# A minibinder sheet against a ribosomal uL30-like protein

The target is the large ribosomal subunit protein uL30-like ferredoxin-like fold domain-containing protein from Candidatus Woesearchaeota archaeon, possibly a single domain of it.

Target sequence: MEEAQKKKEPEKPKQAKDGKKIAVVKVRGNINITRDARKTMEMLKLIRPNQCAVIDDTQDNLGMVMKIKDYVTWGEISDDVRKELQKRRQSSGKKVISYSLNPPRKGYGRKGVKMPFSKKGALGDRKEKINDLIKRML

Starting minibinder, 93 residues: GPEERKKLYEEFIEELKKFLDLIKEKGPNKLYVEKENVVLMASEREDGVVIQIELINLPTYYIDAENKEDAIKKLKEFLEAFIEYYKEFLKNQ

Backbone model:
């Protein structure tokens, strides 16, 4: 029902600004990394922890993210945060935009000094909360 | 097993001690050490210092510090806490 209104022979939109963008942040180093995951990290230019790739929200790109889900957190990056990244940081690569960020203030999840092995959810899709994370890494 | 974990924990303690000395010697900005089972990073920015600590099979731990001296203090506290954890691990063998 709702798709019919959206799909009726739409004129190709003029090149609007880029569609939705996903920021993918490498949370961990390469301990125990598989060869397939390492190759995907290299394609996304996520070589060291705290590097951030900005990619289009496409099925192919989401497929790549799923190959490395055990090492990354991701979500939809807002235009404001993306522009701030561009302003403050040099990007790497022309086809894949990647930034080297600081480790985040307060980490990727909560940890106490006396509990260094507590499990906290640092990985996975944060949706728009990725923007709060990136701001703590600027 | 227990013997492998003992060696791993001893190596981690040694790497933490080395990293503490590295922070004292060179300061906490843009430090990066990666070994087979351990990753240690430190970064300094306007609002303080962040230390990132990874050990295989354990969650990554982060230290937020106000400055170099606070970072040294908190890293020492983490090291002391981990040594105590290691002593408890040895008791349970």
């Amino acid at each position: 029902m709702e798709e019919a209104q959206k799909k009726k022979e739409p004129e190709k939109p003029k090149q609007a600004k880029d569609g939705k963008k996903i920021a993918v942040v490498k949370v961990r180093g390469n301990i125990n990394i598989t060869r397939d995951a390492r190759k995907t990290m290299e394609m996304l230019k996520l070589i060291r922890p705290n590097q951030c790739a900005v990619i289009d929200d496409t099925q192919d790109n989401l497929g790549m993210v799923m190959k490395i889900k055990d090492y990354v957190t991701w979500g939809e990056i807002s235009d404001d945060v993306r522009k701030e990244l561009q302003k403050r940081r040099q990007s790497s690569g022309k086809k894949v935009i990647s930034y080297s960020l600081n480790p985040p203030r307060k980490g990727y999840g909560r940890k106490g000094v006396k509990m260094p092995f507590s499990k906290k959810g640092a990985l996975g899709d944060r949706k728009e909360k990725i923007n709060d994370l990136i701001k703590r890494m600027l | 097993g227990p013997e492998e974990r003992k060696k791993l924990y001893e190596e981690f303690i040694e790497e933490l001690k080395k990293f503490l000395d590295l922070i004292k010697e060179k300061g906490p900005n843009k430090l990066y050490v990666e070994k087979e089972n351990v990753v240690l990073m430190a970064s300094e920015r306007e609002d303080g210092v962040v230390i990132q600590i990874e050990l295989i099979n354990l969650p990554t731990y982060y230290i937020d510090a106000e400055n170099k001296e606070d970072a040294i203090k908190k890293l020492k506290e983490f090291l002391e806490a981990f040594i105590e954890y290691y002593k408890e691990f040895l008791k349970n063998q």

The site on the target consists mostly of loops, including V27 to N32, R48 and P49, and N102 to Y108, with N50 on a strand and R136 and M137 on a helix. It mixes basic and nonpolar side chains with backbone groups able to form hydrogen bonds.

All structures and outcomes here are computed rather than measured, so real binding may differ. Each design is made from, and compared with, the best one so far, called the working design. Residues belong to the binder unless identified as the target's.

## The sheet and an adjoining loop

The first design combines E54W on strand 3 with D64T on strand 4, and is a poorer predicted binder. Two carboxylates give way to a bulky indole and a small hydroxyl side chain. Neither this design nor the start is placed reliably on the target, so contacts cannot explain the decline. Both substitutions are dropped.

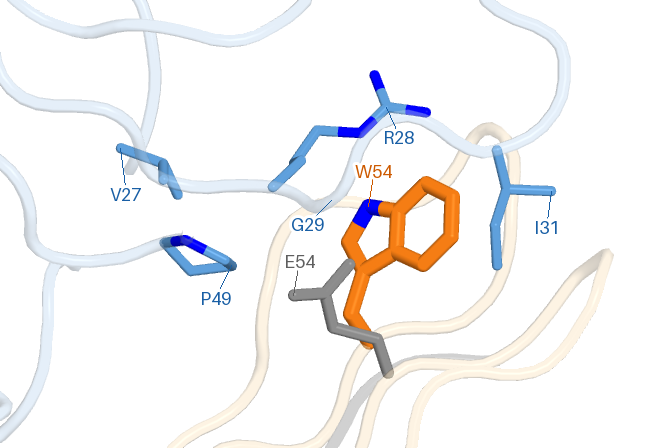
E54W near target R28, G29, I31 and P49, with the old side chain in gray, the new in orange and target residues in blue. Throughout, dashed lines are the polar contacts of just the one model drawn; the text goes by what most predictions agree on, which may be fewer bonds.

L58I, in a loop, leaves the score about level. Isoleucine, which branches closer to the backbone than leucine, rests against target F117, but the start offers no dependable pose for comparison. Leucine stays.

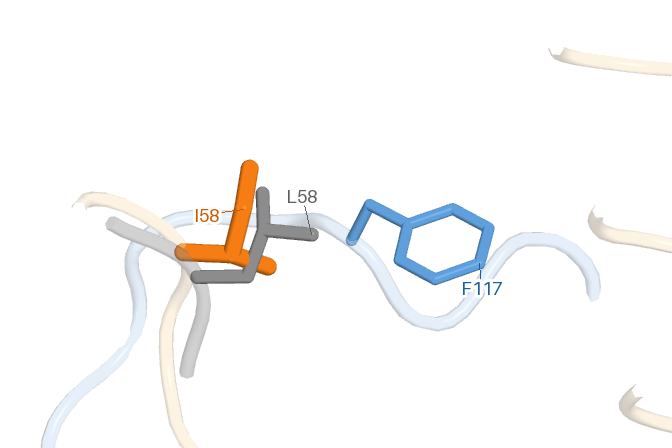
L58I beside target F117.

With M41Q on strand 2, the prediction is essentially unchanged. A polar amide replaces a nonpolar side chain of similar length, and the binder's placement remains uncertain. The substitution is not kept.

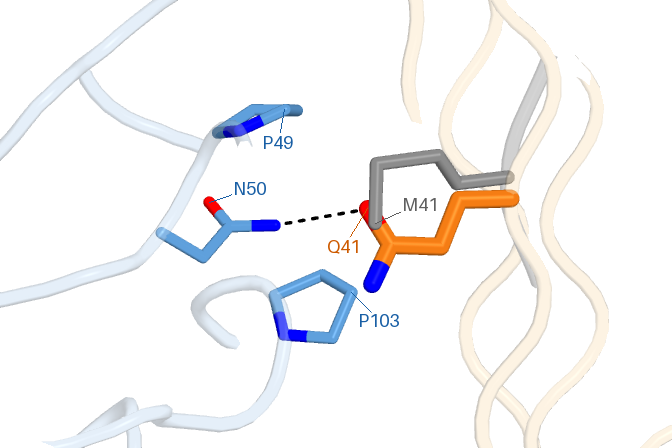
M41Q with target P49, N50 and P103.

V39I and M41A, both on strand 2, are together predicted to be harmless but of no benefit. I39 lies against target G29, I31 and P49, while the short A41 makes no lasting contact. The starting sequence is still the working design.

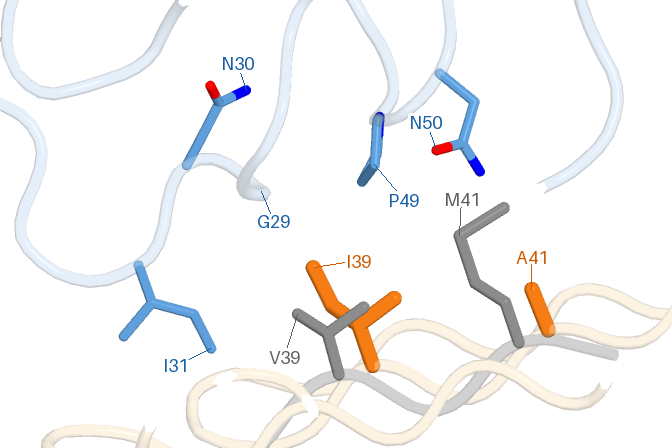
V39I and M41A near target G29, I31, P49 and N50.

## Strand 2, the loops and helix 2

R45Y, on strand 2, gives a far better predicted binder. Where the arginine design has no settled pose, Y45 nestles among target N102, R105, R136, M137 and L138 and hydrogen-bonds to the backbone of target P103 and R136. Tyrosine probably suits this spot because it offers a ring for packing and a hydroxyl that can both donate and accept a hydrogen bond. Removing a positive charge near two target arginines may also help. This becomes the working design.

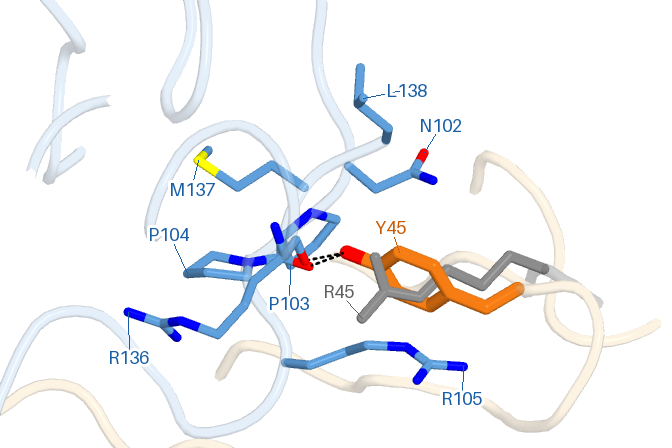
R45Y among target N102, P103, R105, R136, M137 and L138.

When the loop substitutions D47S and P59K are made together, the modelled interface deteriorates. Beforehand, D47 forms a salt bridge with target R105 and P59 lies against target P116 and F117; afterwards the pose is uncertain. The lost negative charge, the lost rigidity of proline or the added positive charge could each be responsible. Neither substitution is retained.

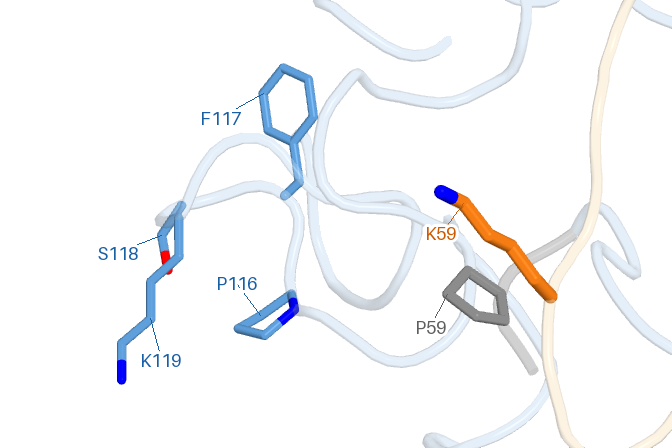
P59K near target P116, F117, S118 and K119.

F78Q, in helix 2, is predicted to be helpful. The phenylalanine touches target M115, whereas glutamine has no regular partner on the target. Elsewhere, L58 leaves target F117 and P59 leaves target P116 and F117, while E34 gains packing and a hydrogen bond with target N30, and T60 meets target V113. The benefit may therefore come from a shift in how the binder sits. Q78 joins Y45 in the working design.

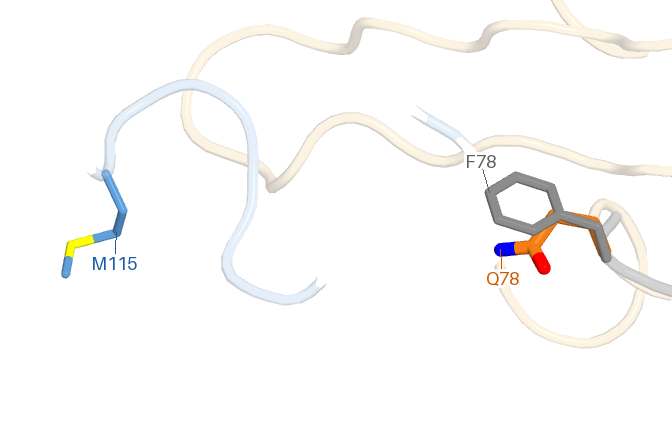
F78Q beside target M115.

## Across the face of the sheet

A design with S43V on strand 2 and V50G on strand 3 is far inferior by the score. In the working design, S43 touches and hydrogen-bonds to target N102, and V50 covers target P103, P104 and R105. The variant cannot be placed with confidence. Valine removes a hydroxyl and adds a branch, while glycine removes a nonpolar surface and tends to loosen strands. Their effects cannot be separated, and both are discarded.

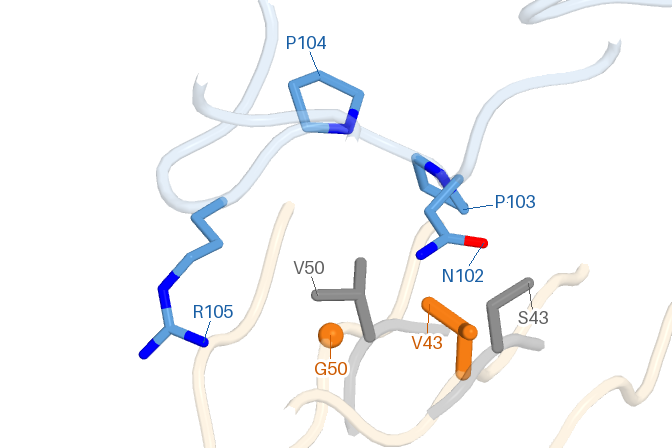
S43V and V50G along target N102, P103, P104 and R105.

E54Y, on strand 3, is predicted to be very harmful. Glutamate lies along target R28 and hydrogen-bonds to the backbone of target G29; with tyrosine, no reliable pose remains. A flexible acid plausibly fits beside this arginine and backbone better than a neutral ring does. The earlier design containing E54W is consistent with that reading, although it carries a second change. E54 stays.

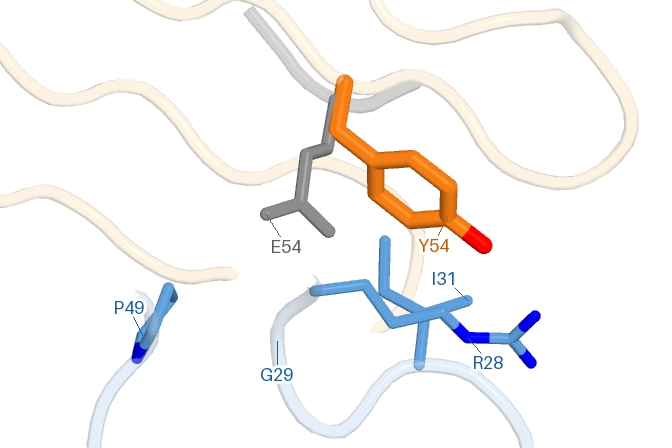
E54Y, laid onto the earlier design's pose, with target R28, G29, I31 and P49.

Pairing E44K on strand 2 with V50L on strand 3 yields a far poorer predicted binder. E44 only grazes target N102, whereas V50 sits against target P103 to R105, and the variant has no dependable placement. Leucine may be too long for that space, or the charge reversal may be unwelcome near a basic surface. The pair is set aside.

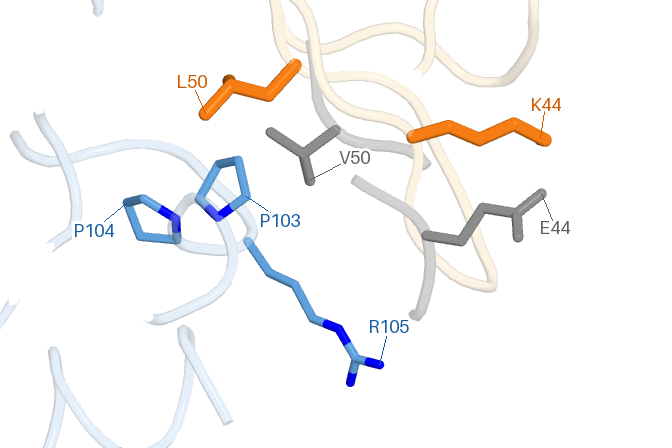
V50L and E44K with target P103, P104 and R105.

With Q52E on strand 3 and D64E on strand 4, the modelled interface deteriorates sharply. Yet residue 52 still hydrogen-bonds to target N50 and touches target P103, and residue 64 still bonds to the backbone of target K106. E54 merely moves its packing from target R28 to target I31. These contacts do not explain so large a loss. The working design keeps Q52 and D64.

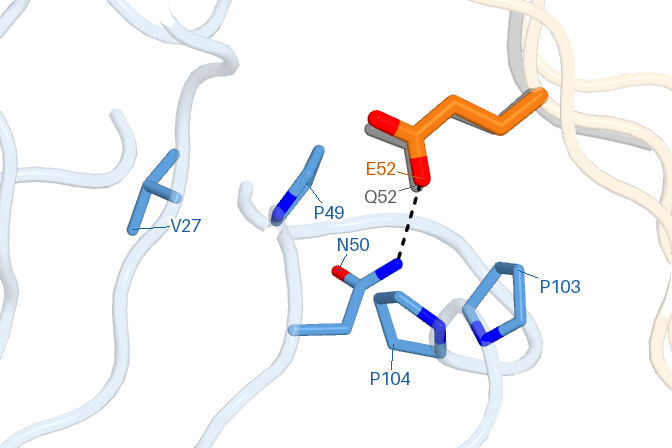
Q52E near target V27, P49, N50, P103 and P104.

Y45W, on strand 2, makes the design far inferior by the score. Tryptophan touches target N102, P103 and R105, but gives up target R136, M137 and L138 and the tyrosine's backbone hydrogen bonds. Neighbours adjust too, with Q52 trading its bond to target N50 for one to the backbone of target V27. An aromatic ring alone is apparently insufficient: the indole is wider and lacks the hydroxyl. Y45 is retained.

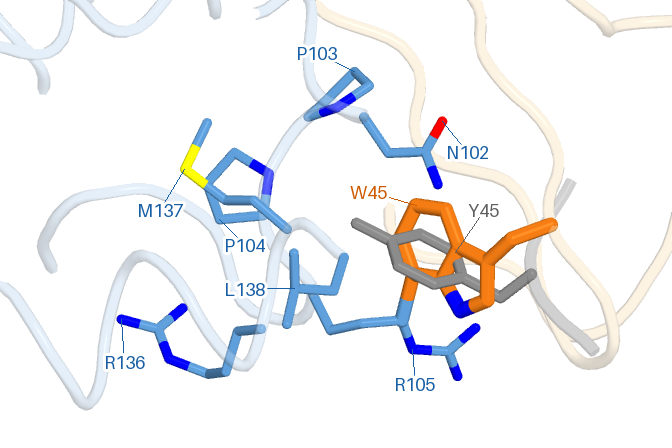
Y45W among target N102 to R105 and R136 to L138.

On the same strand, S43L produces a far poorer predicted binder. Serine's packing and hydrogen bond with target N102 give way to an uncertain pose. Leucine may crowd a close approach between the two chains, and it is not carried forward.

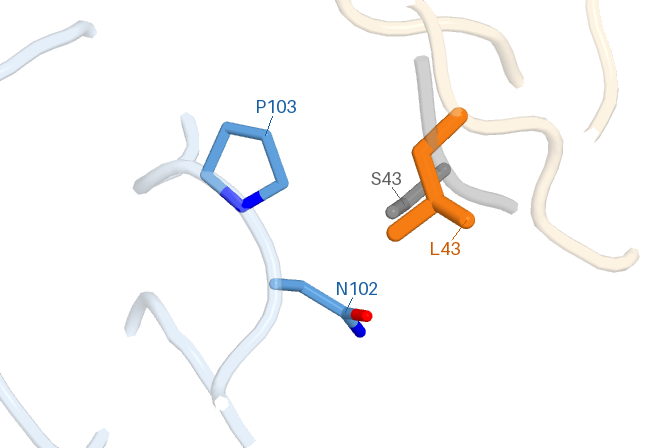
S43L beside target N102 and P103.

## The connecting loops and their neighbours

The loop substitution D47E is predicted to be harmful. Both acids form a salt bridge with target R105, so the contacts give no clear reason. The extra methylene might impose a less favourable geometry or add flexibility. Aspartate remains.

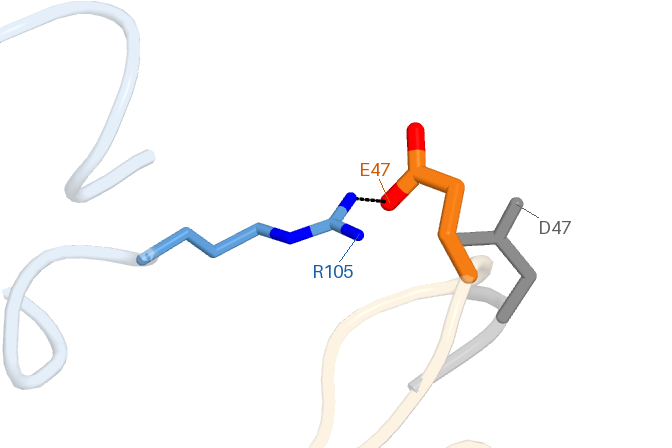
D47E beside target R105.

E36I and I56F, both in loops, make the modelled interface deteriorate greatly. Residue 36 only brushes target I31 in either form. F56 keeps the isoleucine's contact with target I31 and also reaches target N32, while E34 stops packing against target N30. The rigid ring may disturb the fit along this target loop, but losing the acid at 36 could matter as well. Both substitutions are dropped.

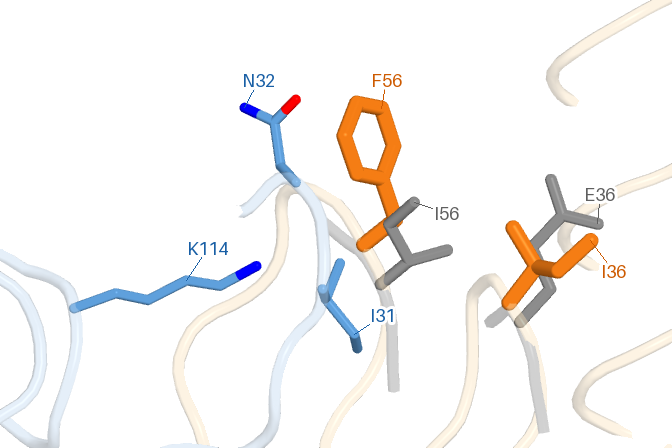
I56F and E36I with target I31, N32 and K114.

S43A, back on strand 2, is predicted to be harmless, scoring about the same as the working design. Alanine still touches target N102 without the hydrogen bond. Set beside the leucine design and the pair containing valine, this suggests that small size matters more here than the hydroxyl. With no clear gain, serine stays.

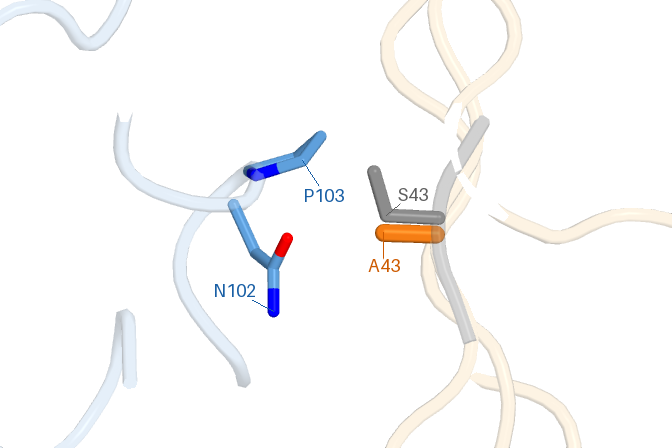
S43A beside target N102 and P103.

Combining I56M in a loop with Y85E in helix 2 gives a better predicted binder. Methionine lies against target I31 as isoleucine does, and residue 85 has no persistent target contact before or after, so the contacts leave the gain unexplained. A flexible, unbranched chain may fit better than isoleucine or phenylalanine, or the added acid may complement the basic target from a distance. Neither can be credited alone, and both are kept.

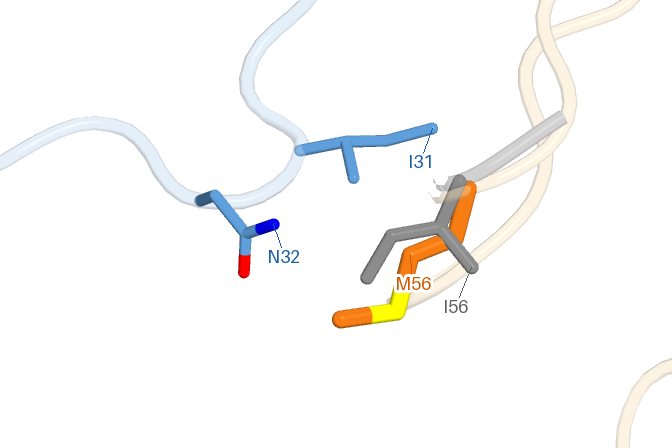
I56M near target I31 and N32.

## The interface as a whole

The best design overall carries R45Y, I56M, F78Q and Y85E. It is a far better predicted binder than the start, and its interface is modelled with confidence.

Final sequence: GPEERKKLYEEFIEELKKFLDLIKEKGPNKLYVEKENVVLMASEYEDGVVIQIELMNLPTYYIDAENKEDAIKKLKEQLEAFIEEYKEFLKNQ

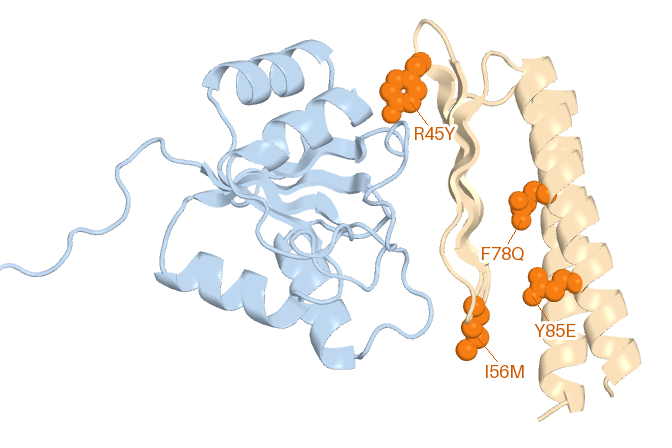
The final complex, with the target in pale blue, the binder in pale orange and side chains that differ from the start as orange spheres.

The predictions favor a sheet laid along target N102 to Y108 and anchored by tyrosine at 45, which combines packing with hydrogen bonds to the target backbone. Around it they favor a small serine or alanine at 43 and aspartate at 47, paired with target R105. V50, Q52 and D64 continue this surface and appear worth keeping, though each is changed only in a pair. Y62, never varied, covers target P104, G107 and Y108.

Along target R28 to I31, the favored design offers glutamates at 34 and 54 for hydrogen bonds, and the nonpolar V39 and M56 for packing. In helix 2, glutamine is preferred to phenylalanine at 78, while E85 is supported only together with M56.

The predictions argue against arginine or tryptophan at 45, bulk at 43, an aromatic ring at 54 and the longer acid at 47. In the models, this target rewards side chains of closely matched size and reach, and preserving charge or aromatic character is not enough.